Fitting a small helical binder to a DUF1330 domain-containing protein

How does a protein grip a surface that water already suits very well? That was the problem posed by this site on a DUF1330 domain-containing protein, where acidic side chains lay close to arginines and there was little hydrophobic surface to cover. A polar group that gives up its water needs a well-placed partner in return.

The target had this sequence: MPKGYIIGHITVNDPEAYKEYIERDTPILLSHGARPIVRGGKAEVLEGETFERHVIFEFDSYEAALAAYNDPDYQEVAEIRRRTADSVILVVEGV

The starting design was a minibinder of 94 residues: SYRLAVNNFKRAAKEAERLARNAESLEEIEKIYEKYADMLLHKYLGSIKRYKRIAEEGGEGAEEKLESLKEVIKERAILYEEFVENMAEIYNNF

Folding the sequences together gives this model.
Amino acid sequence: MPKGYIIGHITVNDPEAYKEYIERDTPILLSHGARPIVRGGKAEVLEGETFERHVIFEFDSYEAALAAYNDPDYQEVAEIRRRTADSVILVVEGV
Amino acid sequence: SYRLAVNNFKRAAKEAERLARNAESLEEIEKIYEKYADMLLHKYLGSIKRYKRIAEEGGEGAEEKLESLKEVIKERAILYEEFVENMAEIYNNF
């Protein structure tokens, strides 16, 4: 069965304030079965443009990943990320 | 990249304007404005904080990052002012 992924590309503008987002989003994502695959690891942009920090969370399905993102508790915490960072967030189905 | 940051800022401002045009009450417009104004203002202020941090730390590539961030700050100031004006117009024409 295909897995689902939340992928984030993020440039943190206010690192102190952004820390609260990381601390509060983690238990919510884990409660939806999130498995961190990439979380701020070393990255080099080889072509094109993107943001500086990259995250990938794996879920049992596309629908599970989307449910985690749409969780009202997560969305409340996500406002911290929106205020303190610039980002592109997507959900994608794997093979 | 400054284009992605500016475009996403603009998209968020336009989303608020779209929601406000479809609102069913002045109270709804006020809530939309308060939410989005807070987020957009903090994104703008955050880009200034990042500028200051890079300027203090320096390092390889800092000059290019500062030039790009200067453009982000400038564009966000313009977009924020337009957003405030547009939201006021929507409110006043309700």
């Amino acid at each position: 069965m295909p897995k689902g992924y939340i992928i984030g590309h993020i440039t943190v503008n206010d690192p102190e304030a952004y820390k609260e987002y990381i601390e509060r989003d983690t238990p919510i994502l884990l409660s939806h079965g999130a498995r961190p695959i990439v979380r701020g690891g070393k990255a080099e942009v080889l072509e094109g443009e993107t943001f500086e920090r990259h995250v990938i969370f794996e879920f049992d399905s596309y629908e599970a990943a989307l449910a985690a993102y749409n969780d009202p508790d997560y969305q409340e915490v996500a406002e911290i990320r929106r205020r303190t960072a610039d980002s592109v967030i997507l959900v994608v189905e794997g093979v | 990249s400054y284009r992605l940051a500016v475009n996403n800022f603009k998209r968020a401002a336009k989303e608020a304007e779209r929601l406000a045009r479809n609102a069913e009450s002045l109270e709804e417009i006020e809530k939309i404005y308060e939410k989005y104004a807070d987020m957009l203002l903090h994104k703008y202020l955050g880009s200034i904080k990042r500028y200051k941090r890079i300027a203090e730390e320096g390092g390889e590539g800092a000059e290019e990052k500062l030039e790009s961030l200067k453009e982000v700050i400038k564009e966000r100031a313009i977009l924020y002012e337009e957003f405030v004006e547009n939201m006021a117009e929507i409110y006043n024409n309700f």

Every verdict on binding here came from a computed assessment of a predicted structure, and nothing was measured.

In the starting model, the binder's first helix lay against the target loop from Glu49 to Phe51. Its second helix ran past the target's Glu79, Arg82, Arg83 and Asp86 and on toward Asn13 and Asp14, while its third helix also reached Asp86. At each step, a script made a mutation in the current lead, the best design up to that point, and the two were compared.

The first step changed Gly46 to Asp in the binder's second helix, where the glycine only grazed the target's Asn13. Predicted affinity fell sharply, and the binder could no longer be placed with confidence. That left no contacts to interpret, though there may have been too little room for a charged side chain.

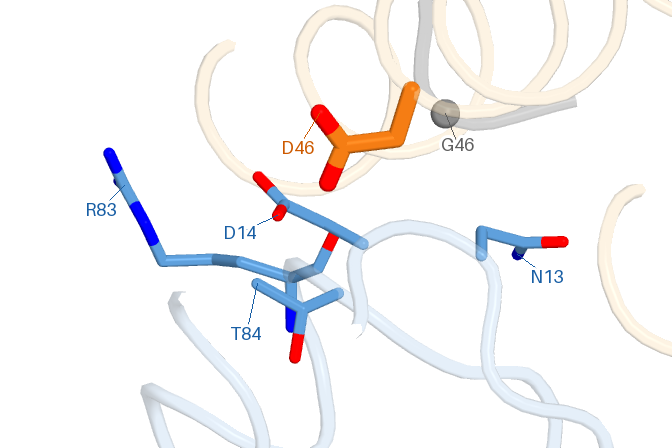
Gly46 to Asp, with the old residue in gray, the new one in orange and the target's Asn13, Asp14, Arg83 and Thr84 in blue. The close-ups each come from a single predicted structure, whose polar contacts are dashed; the discussion ignores those that don't recur across predictions.

A turn along the helix came Arg50 to Lys. The arginine rested against the target's Thr11 and Asn13 and formed a salt bridge with Glu52. The swap was predicted to be harmless. Lysine gave up the packing but kept the bridge, suggesting that the charge mattered more than the shape of the group carrying it.

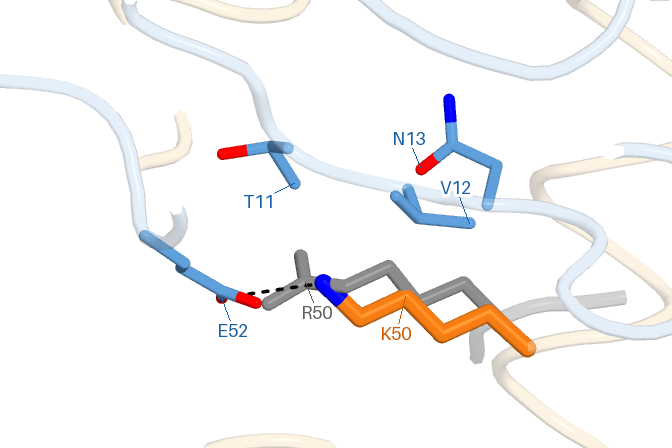
Arg50 to Lys, beside the target's Thr11, Asn13 and Glu52.

Next was Lys43 to Ser, in the same helix. This lysine donated hydrogen bonds to the target backbone at Arg82 and Ala85 and paired with Asp86. The mutation was predicted to impair binding. Serine only brushed the target, and was presumably too short to reach those oxygens, besides having no charge to offer the aspartate.

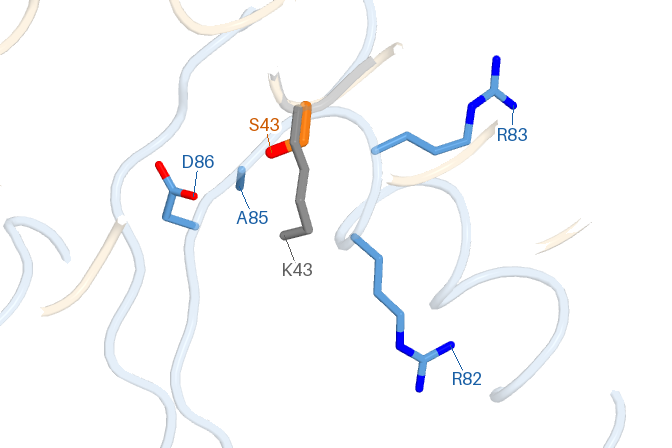
Lys43 to Ser, with the target's Arg82, Arg83, Ala85 and Asp86.

On the binder's first helix, Ala5 to Val enlarged a residue in faint contact with the target's Phe51 and Asp86. Predicted affinity hardly moved. Valine settled against both, and binder Lys65 gained a salt bridge to target Glu52. However, the binder's Leu4 and Asn8 lost their respective contacts with the target's Thr50 and Ser87, so gains and losses may have cancelled.

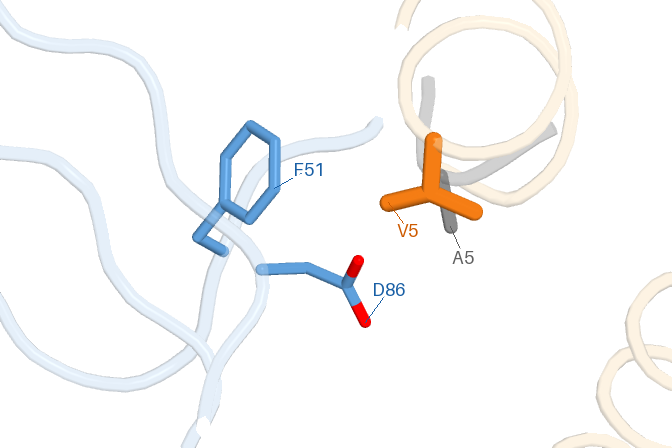
Ala5 to Val, near the target's Phe51 and Asp86.

Back on the second helix, Lys49 to Leu replaced a side chain that both lay against the target's Asp14 and paired with its charge. This was predicted to make little difference. Leucine preserved the packing alone, so the salt bridge was probably worth little, as is common for ion pairs exposed to water.

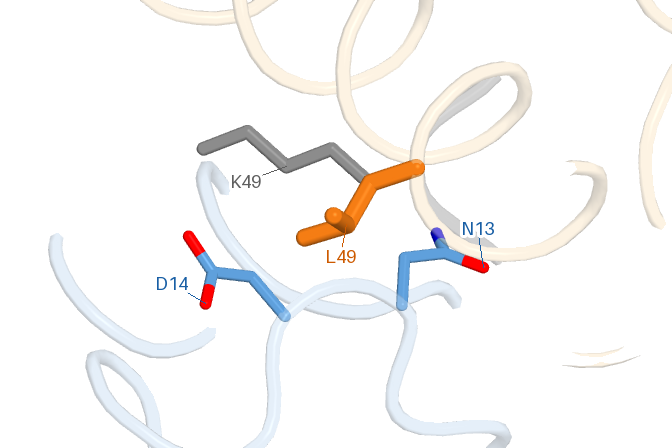
Lys49 to Leu, alongside the target's Asn13 and Asp14.

Lys43 to Phe then put an aromatic ring in place of the amine that engaged the target's Asp86 and the backbone of Arg82 and Ala85. The mutation was predicted to be very harmful, and no reliable arrangement of the complex emerged. A phenyl ring cannot supply those hydrogen bonds, and its bulk may explain why it fared worse than serine.

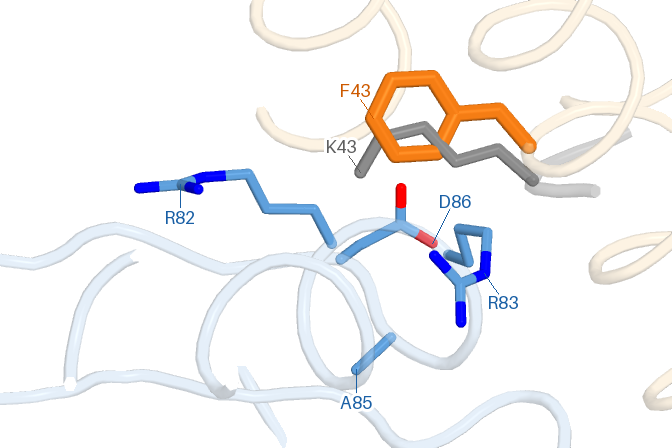
Lys43 to Phe, shown with the target's Arg82, Ala85 and Asp86.

The following step took Ser47 to Asn, at a second-helix position just within reach of the target's Asn13. Predicted binding stayed about level. The new amide made a hydrogen bond to Asn13, but binder Arg50 came away from target Thr11, which may have offset the gain.

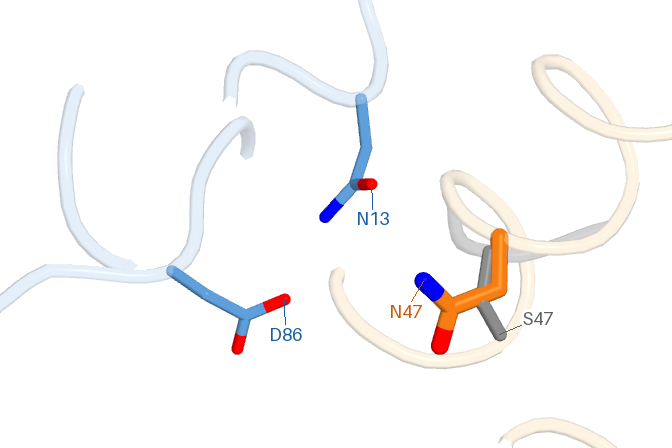
Ser47 to Asn, with the target's Asn13 and Asp86.

His42 to Gly removed a second-helix side chain that leaned on the target's Arg83. Predicted affinity rose, and this design became the current lead. Glycine scarcely met Arg83, so the contacts did not explain the gain. One possibility is that the histidine ring had hindered the arginine from settling against the binder.

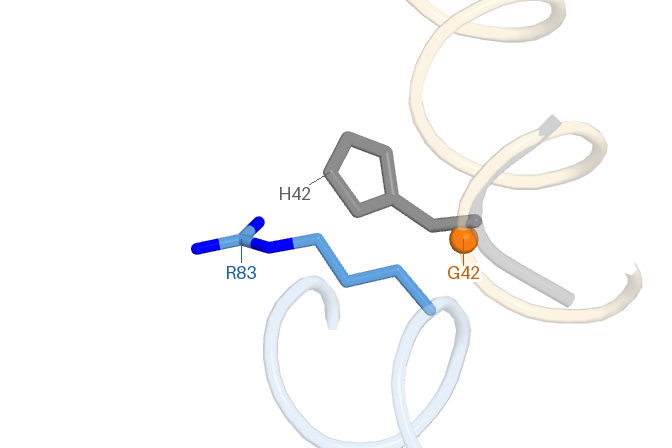
His42 to Gly, next to the target's Arg83.

With Gly42 carried forward, Ala5 to Ile revisited the light contact with the target's Phe51 and Asp86. The change was predicted to be neutral. Isoleucine fitted against both residues, and binder Ser1 gained a hydrogen bond to the backbone of target Thr50. As with valine, extra contact here seemed to buy little.

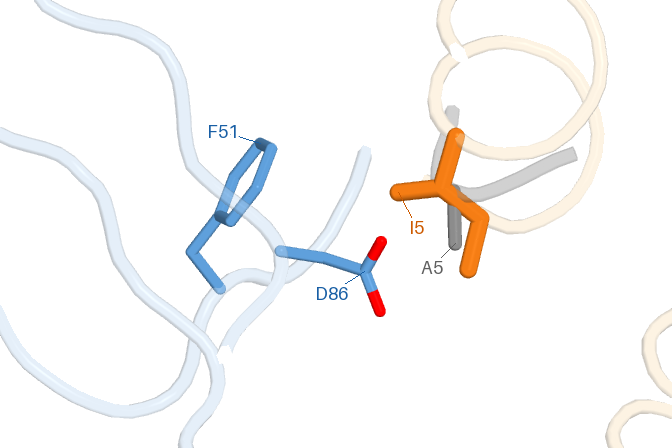
Ala5 to Ile, beside the target's Phe51 and Asp86.

Lys43 to Arg kept the positive charge at the position that linked the target's Arg82 and Ala85 backbone to Asp86. It was predicted to be harmful. Arginine still bonded to the Arg82 backbone, but lost the Ala85 hydrogen bond and the Asp86 salt bridge. Apparently the compact ammonium group of lysine fitted this cluster of oxygens in a way that a broad, flat guanidinium could not.

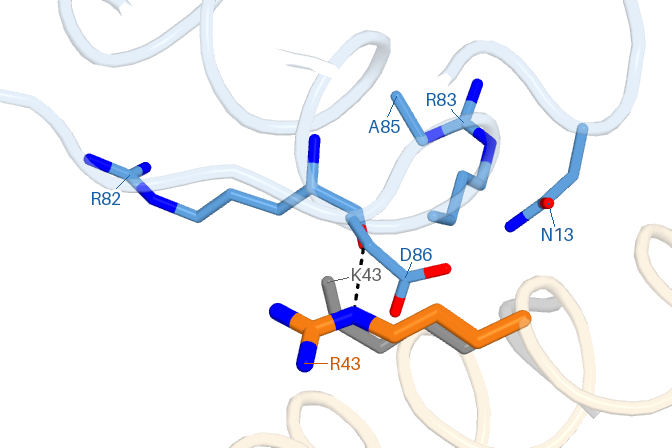
Lys43 to Arg, among the target's Arg82, Arg83, Ala85 and Asp86.

Near the binder's amino terminus, Tyr2 to Phe took the hydroxyl off a residue that skimmed the target's Glu49. Predicted affinity was essentially unchanged. Phenylalanine made no lasting contact with the target, consistent with a position at the fringe of the interface.

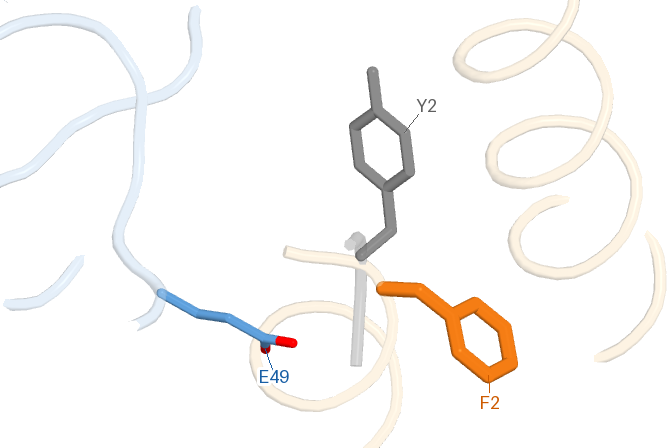
Tyr2 to Phe, with the target's Glu49.

Met39 to Tyr altered a second-helix residue that lay along the target's Arg82. This was predicted to impair binding severely. Tyrosine made contact with both Glu79 and Arg82, but binder Lys35 lost its salt bridge to Glu79, and binder Lys43 lost its packing against Arg82. The rigid ring probably took its place at its neighbours' expense.

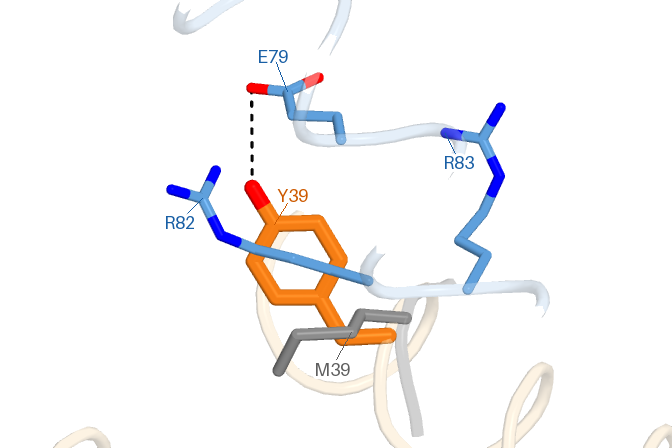
Met39 to Tyr, near the target's Glu79, Arg82 and Arg83.

Then came Gly42 to Trp, exchanging the smallest residue, hardly in touch with the target's Arg83, for the largest. Predicted affinity fell. Tryptophan rested on Arg83, and a salt bridge that binder Asp38 made to that arginine in the current lead disappeared. Both rings tried here had now done worse than glycine, which suggested that Arg83 was best given room.

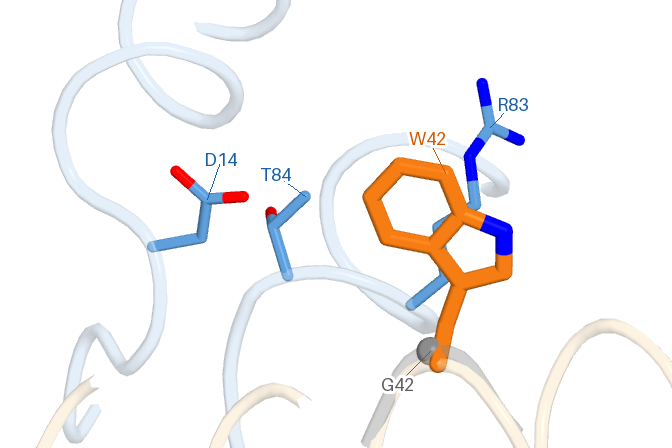
Gly42 to Trp, with the target's Asp14, Arg83 and Thr84.

Ser47 to Tyr returned to the serine that lightly touched the target's Asn13. The result was a large drop in predicted affinity. Tyrosine lay against Asn13 and hydrogen-bonded to target Asp86, while binder Arg50 left target Thr11. Asparagine had caused that same loss without penalty, so a likelier cause was the ring itself, perhaps crowding the aspartate on which the binder's Lys43 and Arg76 converged.

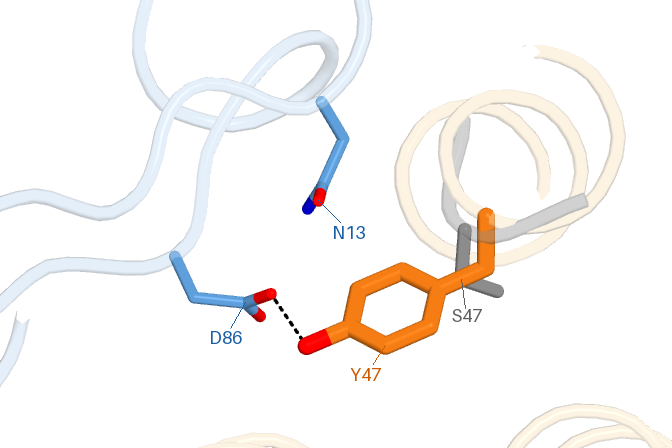
Ser47 to Tyr, alongside the target's Asn13 and Asp86.

In the first helix, Asn8 to Gln lengthened a side chain that, in the current lead, only loosely met the target's Phe51, Ser87 and Val88. The mutation was predicted to be harmless. Glutamine reached Phe51 and hydrogen-bonded to the Ser87 backbone, but the cost of ordering a longer side chain may have absorbed any benefit.

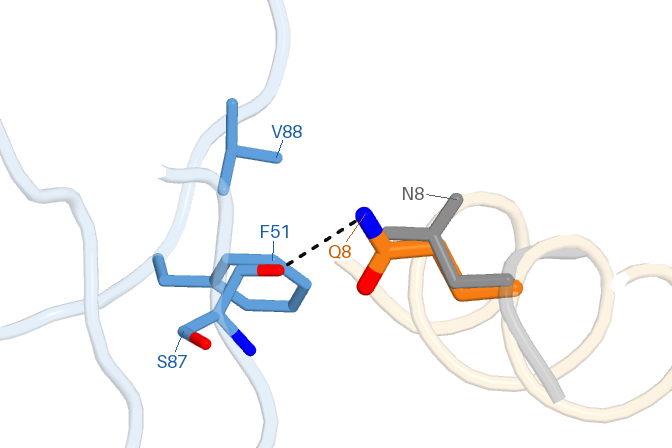
Asn8 to Gln, beside the target's Phe51, Ser87 and Val88.

Met39 to Arg placed a positive charge where methionine rested on the target's Arg82. It was predicted to improve binding, and the design carrying both Arg39 and Gly42 became the current lead. The new arginine formed a salt bridge with target Glu79, taking over from binder Lys35, and lay against Arg82 and Arg83, while binder Asn8 gained contact with target Asp86. Arginines can stack despite their like charge, especially with a carboxylate nearby. That may be why this mutation helped, whereas tyrosine had broken the Glu79 bridge without replacing it.

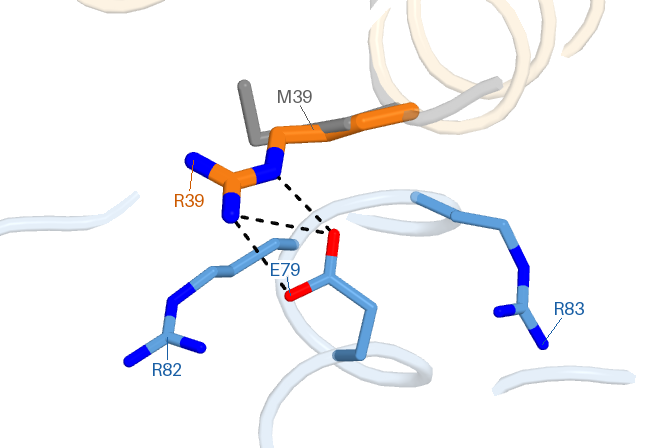
Mutation of Met39 to Arg, with the target's Glu79, Arg82 and Arg83.

On that background, Ala5 to Asn brought a polar group to the spot where alanine grazed the target's Phe51 and Asp86. Predicted binding weakened. Asparagine engaged them no more closely, and binder Arg39 lost contact with target Arg83. Since valine and isoleucine had been tolerated, an amide without a partner was a more plausible cause than size.

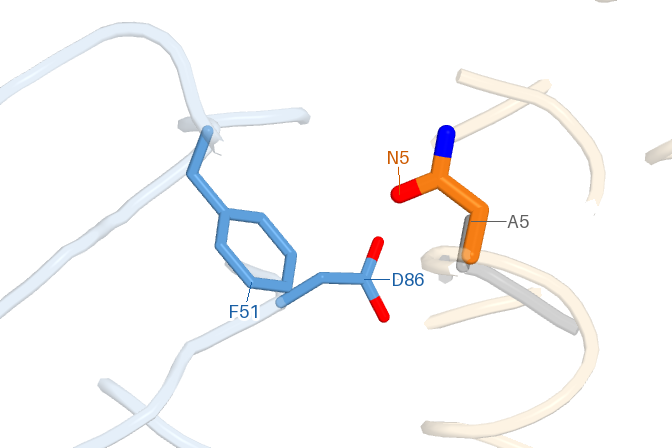
Ala5 to Asn, next to the target's Phe51 and Asp86.

Arg11 to Gly removed a first-helix side chain that had no persistent contact with the target. Predicted affinity held steady. Glycine made no such contact either, so the position seemed to contribute little. Binder Arg39 again came off target Arg83, which suggested that this loss alone had not caused the previous result.

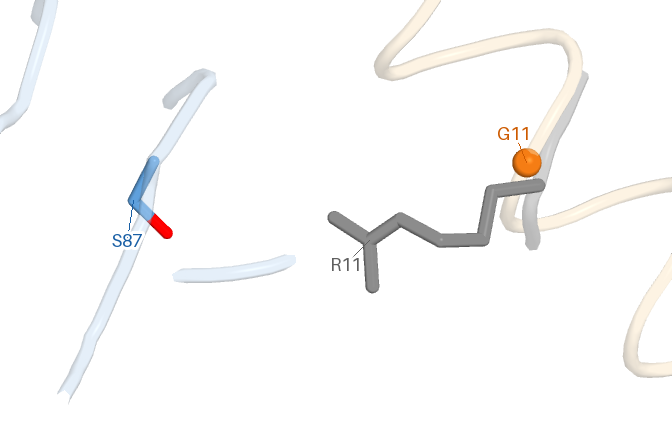
Arg11 to Gly, shown with the target's Ser87.

Ser47 to Thr added a methyl group to the residue bordering the target's Asn13. This was predicted to be neither helpful nor harmful. Threonine touched Asn13 just as lightly, while the binder's Ser1 and Arg50 lost their packing against the target's Glu49 and Thr11, respectively. The position evidently had room for a modest polar side chain.

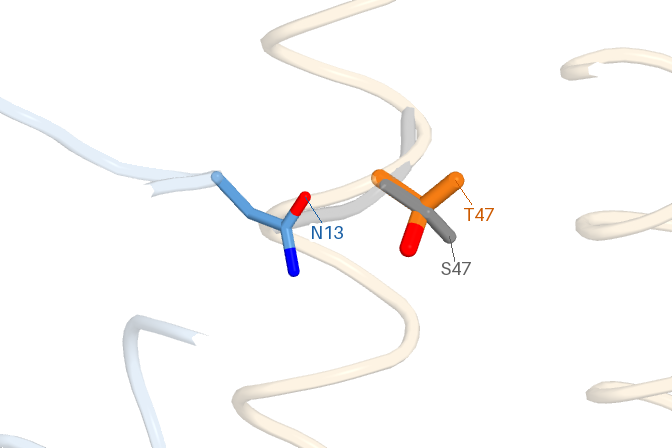
Ser47 to Thr, near the target's Asn13.

The best design overall carried His42 to Gly and Met39 to Arg. It was predicted to bind far better than the starting design, with a confidently modelled interface.

Its sequence was: SYRLAVNNFKRAAKEAERLARNAESLEEIEKIYEKYADRLLGKYLGSIKRYKRIAEEGGEGAEEKLESLKEVIKERAILYEEFVENMAEIYNNF

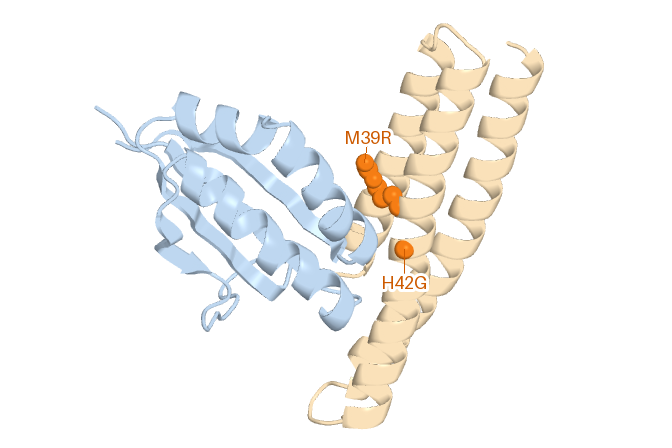
The final complex, with the target in pale blue, the binder in pale orange and the mutated positions 39 and 42 as orange spheres.

So what did this target want from a binder? The predictions favored a second helix with precisely placed positive charges: lysine at 43, to meet the target's Asp86 and the backbone of Arg82 and Ala85, and arginine at 39, to pair with Glu79 while lying along Arg82. Around them, they favored space, with glycine at binder positions 42 and 46 and a small polar residue at 47. Binder position 50 accepted lysine as well as arginine, 49 did not need its charge, and 5 suited alanine or a branched hydrophobic residue. The binder's Leu4, Asp38, Arg53 and Arg76 also held contacts in the final model, though their importance went untested.

The predictions argued against replacing the binder's Lys43, even with arginine, and against aspartate at 46, asparagine at 5 and aromatic rings at 39, 42 or 47. On this polar surface, they rewarded well-matched charges and room for the target's own side chains more than added contact.